A methionine lies in the middle of the site, part of a helical surface whose hydrophobic residues are bordered by charged ones. It belongs to the target, the regulatory protein BlaI from Porphyromonadaceae, possibly represented here by a single domain. The binder is a 75-residue minibinder that meets this surface with two helices.

Target sequence: MIQLTEQEEEIMRLVWSVKEPFTVRDVLWKLPTPQLPYTTLASIVKNIESKGYLSSVLNGKTREYKVLISRNQYMKASIRRLVQNYFQGSYSNLVQQFAQEEYLSPKELQELIDLIEEGKK

Starting binder: DLSEMGMMKLEQMEKYIELLAKLQEKLSELEERREEEGSEEIEEKIEKVKEAMRRIRKKFAEALRQFFRLMRMLD

A model of the two together, with the target as the first chain:
């Protein structure tokens, strides 16, 4: 899963709250003030699509978008990436550090491992 | 919204990871200085950095626990 920039992630959070199919104007309407210019937002949405998060079709003069990557899929991939970066891709480093300091129970550690391994399939 | 809370926890965890990486770099630097010219002052700094890392790891674990709770509620 290609990583989003901070700005792209902020926009994608709004996208997940908008009814499908949606247009750039639907997202623009949800922006807090001060709003981004329409053309800037349209470019960001196009970049998000190019990264595989959205698909679109042209309906008359208006481009309509659908979500390909759900919020839950994104959150699972994000936590996996964070853990892999922190533990250098090693589950043993994860277990060692958190078990030594007893911050997570064995059950919670297994849930984390299961979440990370789910994404490998 | 529960999904936004999950995203906020991800942001918190990302910031903790960045801080831990910076603290690890500082720790490595101090350990090199200790080998070259050990002192009571360097040992004190090393212990302070280690304590800061332990506190941040605890905060990360707490955020991770909350994130899992949120993910289960969203299922």
């Amino acid at each position: 899963m290609i990583q989003l920039t901070e700005q792209e992630e902020e926009i994608m959070r709004l996208v997940w709250s908008v009814k499908e199919p949606f247009t750039v104007r639907d997202v623009l309407w949800k922006l807090p003030t001060p709003q981004l210019p329409y053309t800037t937002l349209a470019s960001i949405v196009k970049n998000i699509e190019s990264k595989g998060y959205l698909s679109s079709v042209l309906n008359g003069k208006t481009r309509e978008y659908k979500v390909l990557i759900s919020r839950n899929q994104y959150m699972k991939a994000s936590i996996r990436r964070l853990v892999q970066n922190y533990f250098q891709g090693s589950y043993s480093n994860l277990v060692q550090q958190f078990a030594q300091e007893e911050y997570l129970s064995p059950k919670e550690l297994q849930e984390l491992i299961d979440l990370i391994e789910e994404g490998k399939k | 919204d529960l999904s936004e809370m999950g995203m906020m926890k991800l942001e918190q965890m990302e910031k903790y990871i960045e801080l831990l990486a910076k603290l690890q770099e500082k720790l490595s630097e101090l350990e090199e200085r200790r080998e070259e010219e050990g002192s009571e002052e360097i040992e004190e700094k090393i212990e302070k950095v280690k304590e800061a890392m332990r506190r941040i790891r605890k905060k990360f674990a707490e955020a991770l626990r909350q994130f899992f709770r949120l993910m289960r509620m969203l299922d």

All structures and changes in binding described here are computed, and none is measured in the laboratory. Each candidate is made from, and compared with, the best design so far, called the incumbent.

## Candidate 1: L10W

The binder carrying L10W is predicted to underperform the incumbent. L10, on its first helix, rests against target M75, S78 and I79. With tryptophan there, no reliable pose emerges, which suggests that the indole is too large for the space.

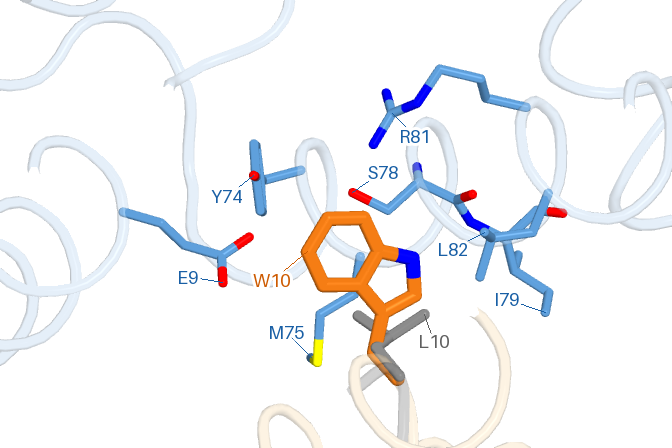
L10W overlaid on the earlier pose near target M75, S78 and I79, with the old side chain gray, the new one orange and target residues blue. Here and below, any dashes link polar atoms that lie close in one sampled model; the text follows the consensus of the predictions, so the two can differ.

## Candidate 2: M7K+E14M+L64V+F68Q

With M7K+E14M+L64V+F68Q, predicted binding weakens. In the incumbent, M7 contacts target E9, R13, Y74 and M75, and E14 touches L82. On the second helix, L64 meets target I79 and L112, while F68 covers E111, L112 and L115. The candidate cannot be placed confidently. Lost hydrophobic packing is a plausible cause, but no substitution is isolated.

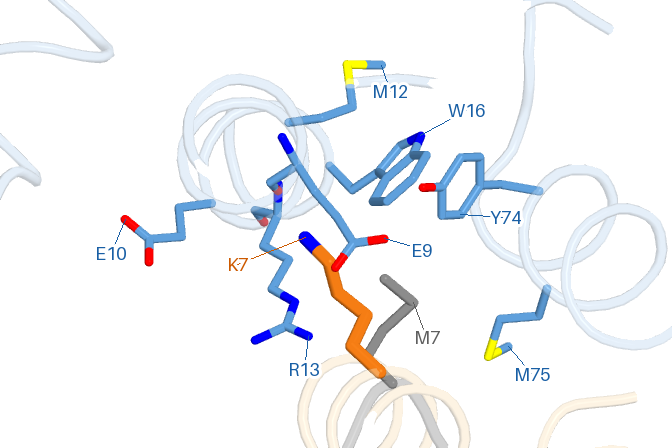
M7K overlaid on the earlier pose, near target E9, R13, Y74 and M75.

## Candidate 3: M7K+E11K

Carrying M7K+E11K, the binder is expected to bind worse than the incumbent, and its pose is uncertain. Binder E11 lies near the like charge of target E9 but forms a salt bridge with R13. Lysine could relieve that repulsion, yet it gives up the bridge, and both new charges may be repelled by R13.

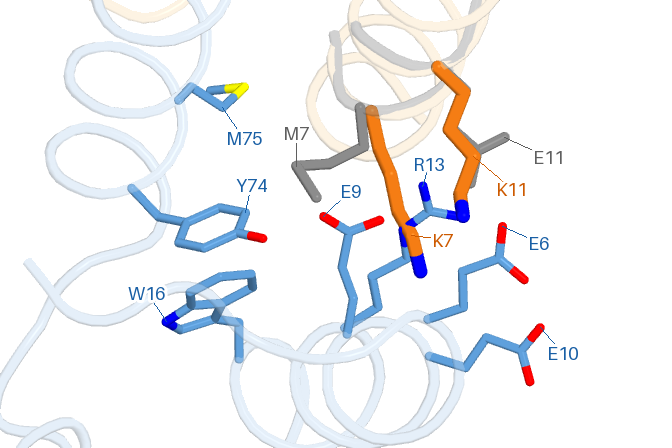
M7K and E11K overlaid on the earlier pose, near target E9 and R13.

## Candidate 4: M7Q

M7Q alone lowers predicted affinity and leaves no dependable pose. Glutamine is close to methionine in size but polar. Target Y74 and M75 therefore seem to prefer a hydrophobic neighbour, a reading consistent with both M7K candidates.

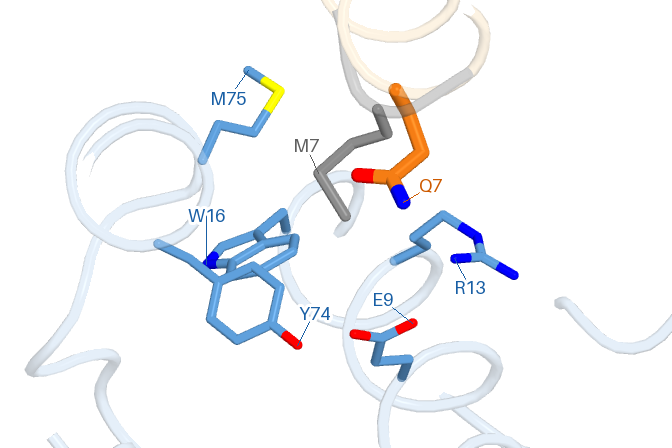
M7Q beside target R13, Y74 and M75.

## Candidate 5: I17A

I17A probably makes a better binder, according to the prediction. I17, on the first helix, leans on target Y86, whereas alanine only grazes L82, and binder R57 loses its salt bridge to target E101. These contacts do not explain the gain, although a smaller residue may let the helix settle more easily. I17A is carried forward.

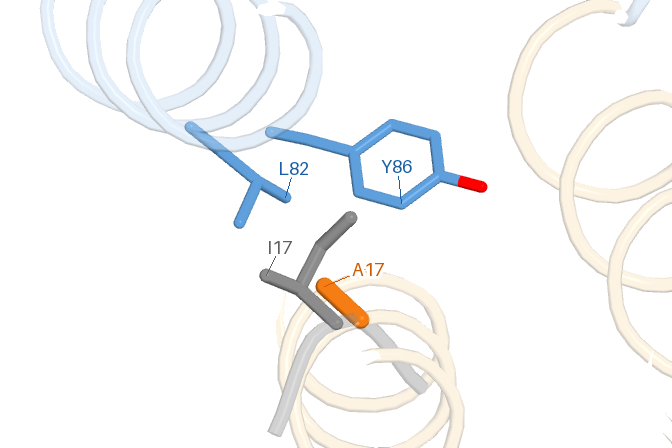
I17A beside target L82 and Y86.

## Candidate 6: F67Y

The F67Y candidate falls short of the incumbent in modelled binding. Tyrosine keeps the phenylalanine's packing against target M75 and I79 and adds hydrogen bonds to the backbone of M75 and K76, while binder R57 loses touch with target Q97. The new bonds may not repay the cost of taking a hydroxyl out of water.

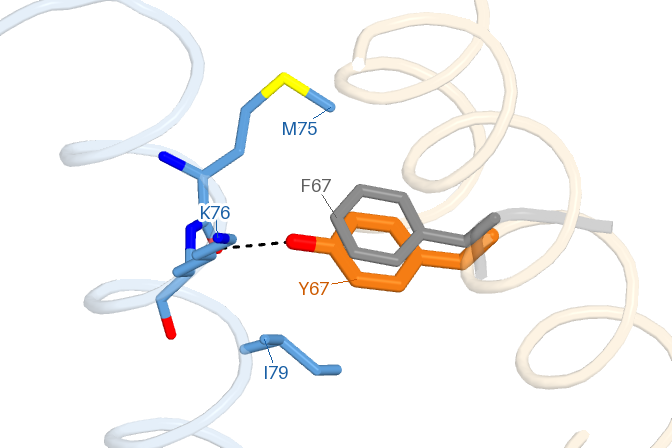
F67Y beside target M75, K76 and I79.

## Candidate 7: M7K+A61P+R65W+F67L

With M7K+A61P+R65W+F67L, predicted binding weakens sharply, and no trustworthy pose remains. Binder A61 sits against target F98, Y103 and L104, and proline is likely to distort its helix. R65 hydrogen-bonds to the backbone of target Y103 and pairs with E108, a charge pairing that tryptophan cannot supply. M7K and F67L also disturb the packing around target M75, so the damage cannot be apportioned.

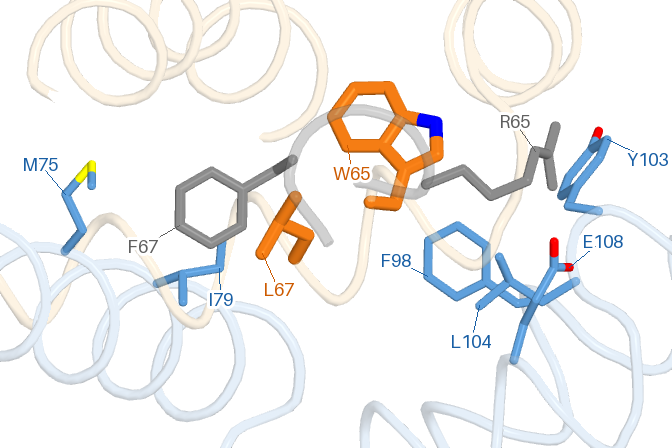
F67L and R65W overlaid on the earlier pose, near target M75, I79, Y103 and E108.

## Candidate 8: E18G+F68I

Carrying E18G+F68I, the binder is predicted to bind better than the incumbent. Position 18 has no lasting contact before or after. I68 keeps target E111 and L112 but releases L115. At the binder's N-terminus, D1 gains a salt bridge to target R71, and the hydrogen bond from S3 moves from R71 to N72. Binder M7 trades target E9 for R71, and binder E11 no longer lies close to E9. This adjustment may help, though neither substitution can be credited alone. Both are retained.

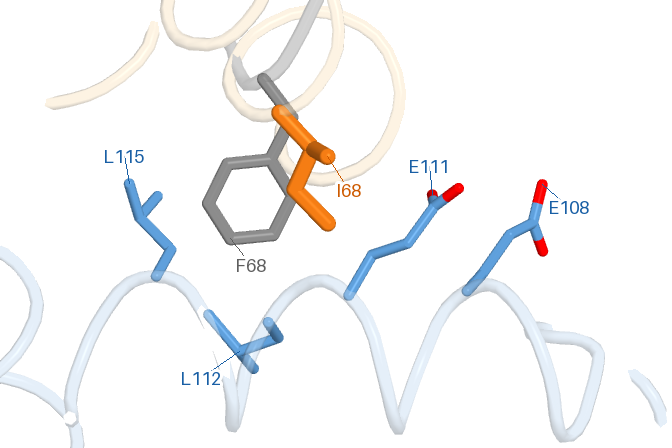
F68I beside target E111, L112 and L115.

## Candidate 9: E14L+R57D+F60E+R65I

E14L+R57D+F60E+R65I greatly reduces predicted affinity and yields no credible pose. In the incumbent, E14 touches target L82, R57 lies against F98 and Y103, and F60 against L82 and F98. The candidate puts carboxylates on this largely nonpolar patch and removes the polar links of binder R65. Either could be costly.

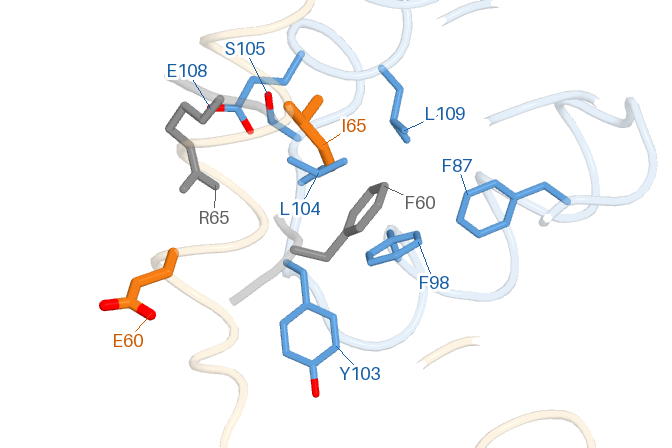
F60E and R65I overlaid on the earlier pose, near target F98, Y103 and E108.

## Candidate 10: R57L+L64V

R57L+L64V is computed to be a much worse binder. Locally, little is lost: L57 still meets target F98 and Y103, and V64 keeps L112 and adds L104. Farther away, binder S3 and L74 lose target N72, binder D75 loses its salt bridge to K76, and binder E11 again approaches E9. The binder may sit differently, but the contacts hardly account for so large a drop.

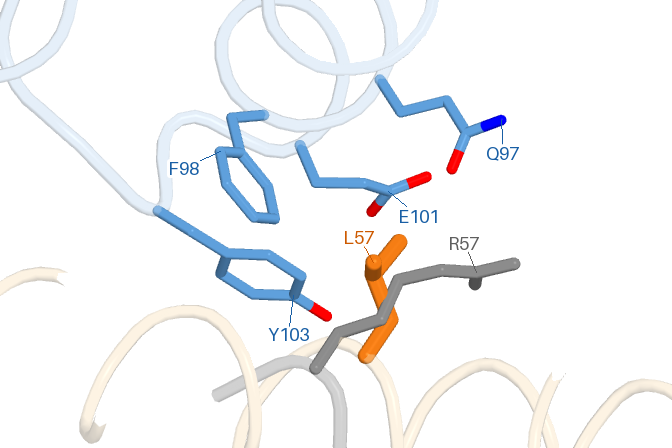
R57L beside target F98 and Y103.

## Candidate 11: S3G

The binder with S3G outperforms the incumbent in predicted binding. Serine contacts target R71 and hydrogen-bonds to N72, while glycine merely brushes R71 and M75. Binder M7, however, gains contact with target E9 and W16, so removing the side chain may let this end of the helix nestle closer. S3G is kept.

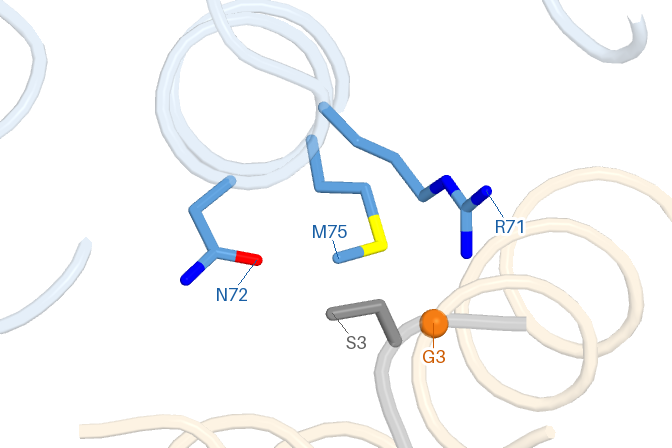
S3G beside target R71, N72 and M75.

## Candidate 12: D1S+E11D+E14W+R72K

With D1S+E11D+E14W+R72K, modelled binding improves. Where binder E14 touches only target L82, W14 spreads across R81, L82 and Y86 and hydrogen-bonds to S78. D11 and K72 preserve the salt bridges to target R13 and E111, although D11 lies near E9. S1 gives up the bridge to R71, binder E4 loses one to R13, and M7 releases E9 and W16. Binder A17 gains packing with L82, and M71 with N72. The broad indole contact is the likeliest benefit, but it is not isolated. All four substitutions go forward.

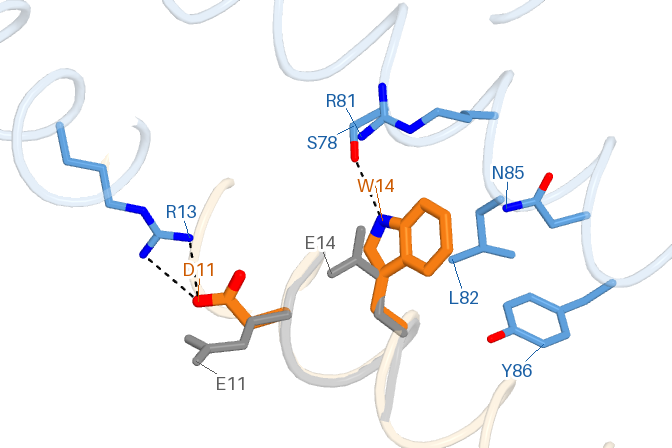
E14W and E11D beside target R13, S78, R81, L82 and Y86.

## Candidate 13: R65V+I68A

Carrying R65V+I68A, the binder is expected to bind less well than the incumbent. V65 contacts target L104, E108 and L112 but cannot reproduce arginine's hydrogen bond to Y103 or salt bridge to E108. A68 touches L115 instead of E111 and L112. Binder R69 replaces K72 as the partner of E111, and binder D75 nears the like-charged E118. The new packing apparently fails to compensate.

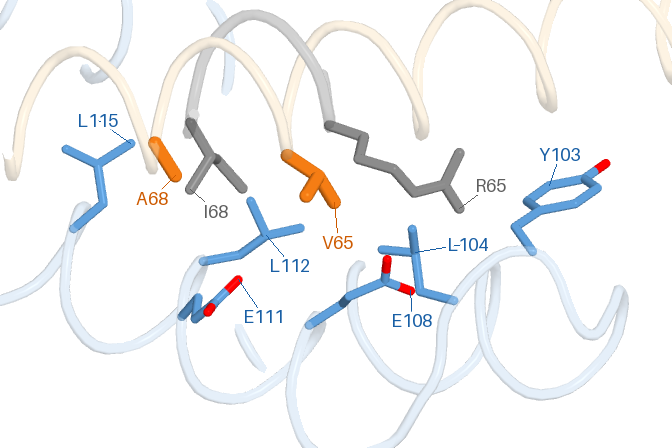
R65V and I68A beside target Y103, E108, E111, L112 and L115.

## Candidate 14: M13Y

M13Y causes a large fall in predicted affinity. The binder's flexible M13 lies against target I79, whereas the tyrosine variant has no well-defined pose. A rigid ring with a polar tip probably does not fit here.

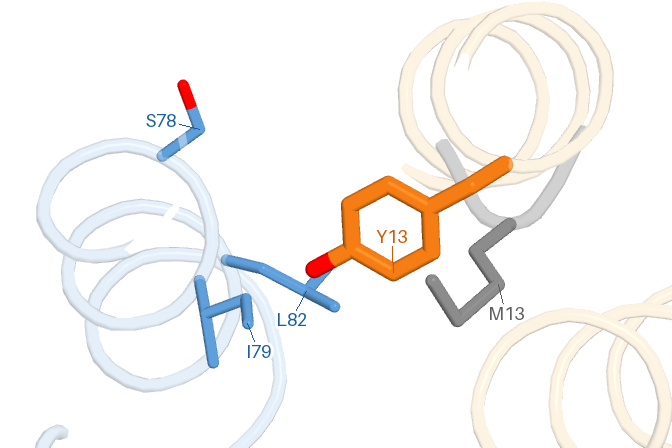
M13Y beside target S78, I79 and L82.

## Candidate 15: M13L

M13L is probably neutral for predicted binding. Leucine touches target I79 and L82 only lightly, binder R54 loses a backbone hydrogen bond to target Y103, and binder D75 approaches E118. Set beside M13Y, this suggests that a moderate aliphatic side chain suffices. The incumbent keeps M13.

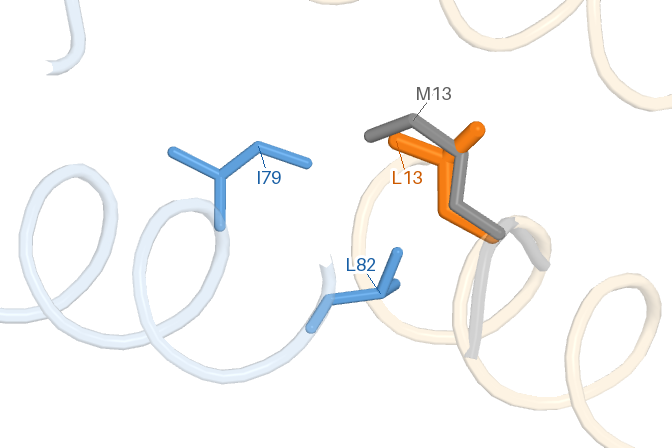
M13L beside target I79 and L82.

## Candidate 16: L10W+W14L+L64D+R65T

The L10W+W14L+L64D+R65T candidate trails the incumbent by a wide margin in computed binding and cannot be reliably positioned. L10W is already unfavorable alone. In addition, leucine cannot make W14's hydrogen bond to target S78, aspartate puts a charge where L64 meets target L112, and threonine is probably too short to reach R65's partners.

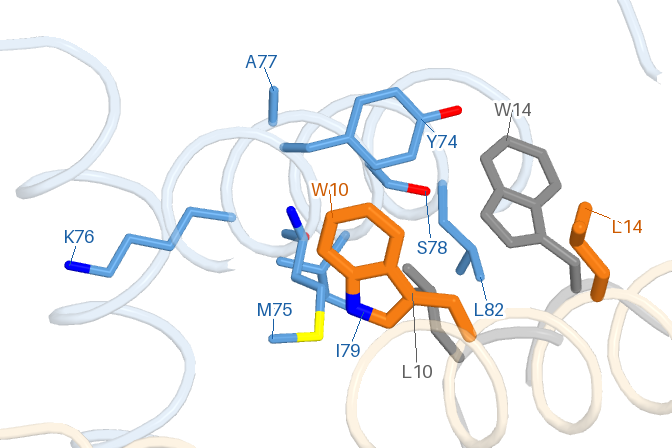
W14L and L10W overlaid on the earlier pose, near target M75, S78, I79 and L82.

## Candidate 17: E4Q

With E4Q, predicted binding holds steady. Glutamate and glutamine alike only skim target S17 and R71, so the charge at this peripheral position seems unimportant. Binder D75 again nears target E118, and the substitution is not adopted.

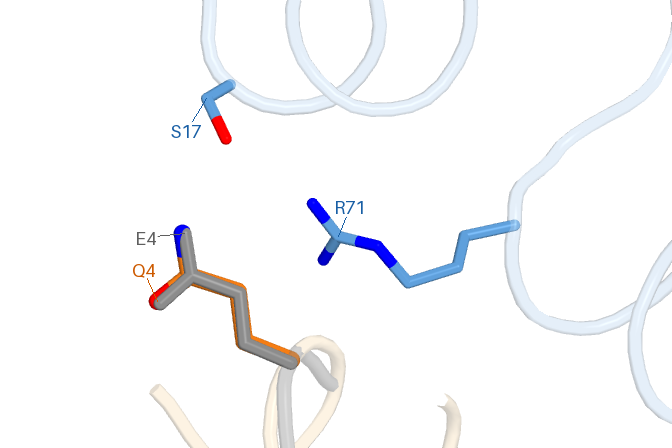
E4Q beside target S17 and R71.

## The overall best design

Candidate 12 is the best design, carrying D1S+S3G+E11D+E14W+I17A+E18G+F68I+R72K relative to the start. Its predicted binding is far better than that of the starting binder, and its interface is modelled with confidence.

Final binder: SLGEMGMMKLDQMWKYAGLLAKLQEKLSELEERREEEGSEEIEEKIEKVKEAMRRIRKKFAEALRQFIRLMKMLD

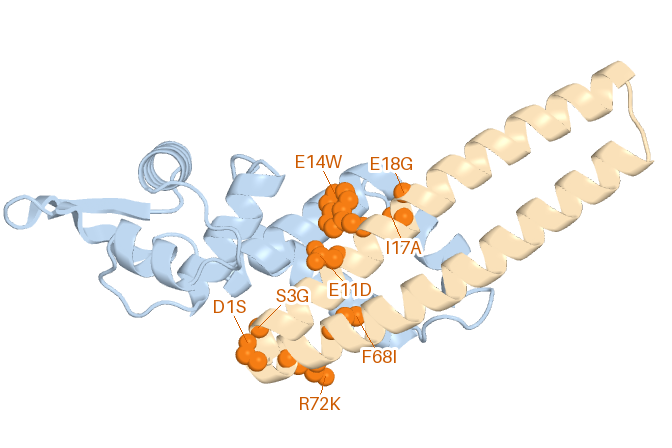
The final complex, with the target pale blue, the binder pale orange and side chains that differ from the start as orange spheres.

The predictions favor hydrophobic side chains of suitable size around target M75 and I79: methionine at binder position 7, leucine at 10, methionine or leucine at 13, and phenylalanine at 67, with M71 alongside. They disfavor a polar residue at 7, tryptophan at 10, and tyrosine at 13 or 67. Small residues are preferred at 3 and 17, while tryptophan at 14 covers target L82 and Y86 as part of a favorable combination.

On the second helix, binder F60, A61, L64 and I68 meet the nonpolar stretch formed by target F98, Y103, L104 and L112, and R57 lies against Y103. These positions are changed only in combinations, which tentatively argue against acidic residues or proline here and against trimming 64 and 68 to valine or alanine. At the rim, the predictions favor keeping complementary charges: an acid at binder position 11 for target R13, arginine at 65 for E108 and the Y103 backbone, and a basic residue at 72 for E111.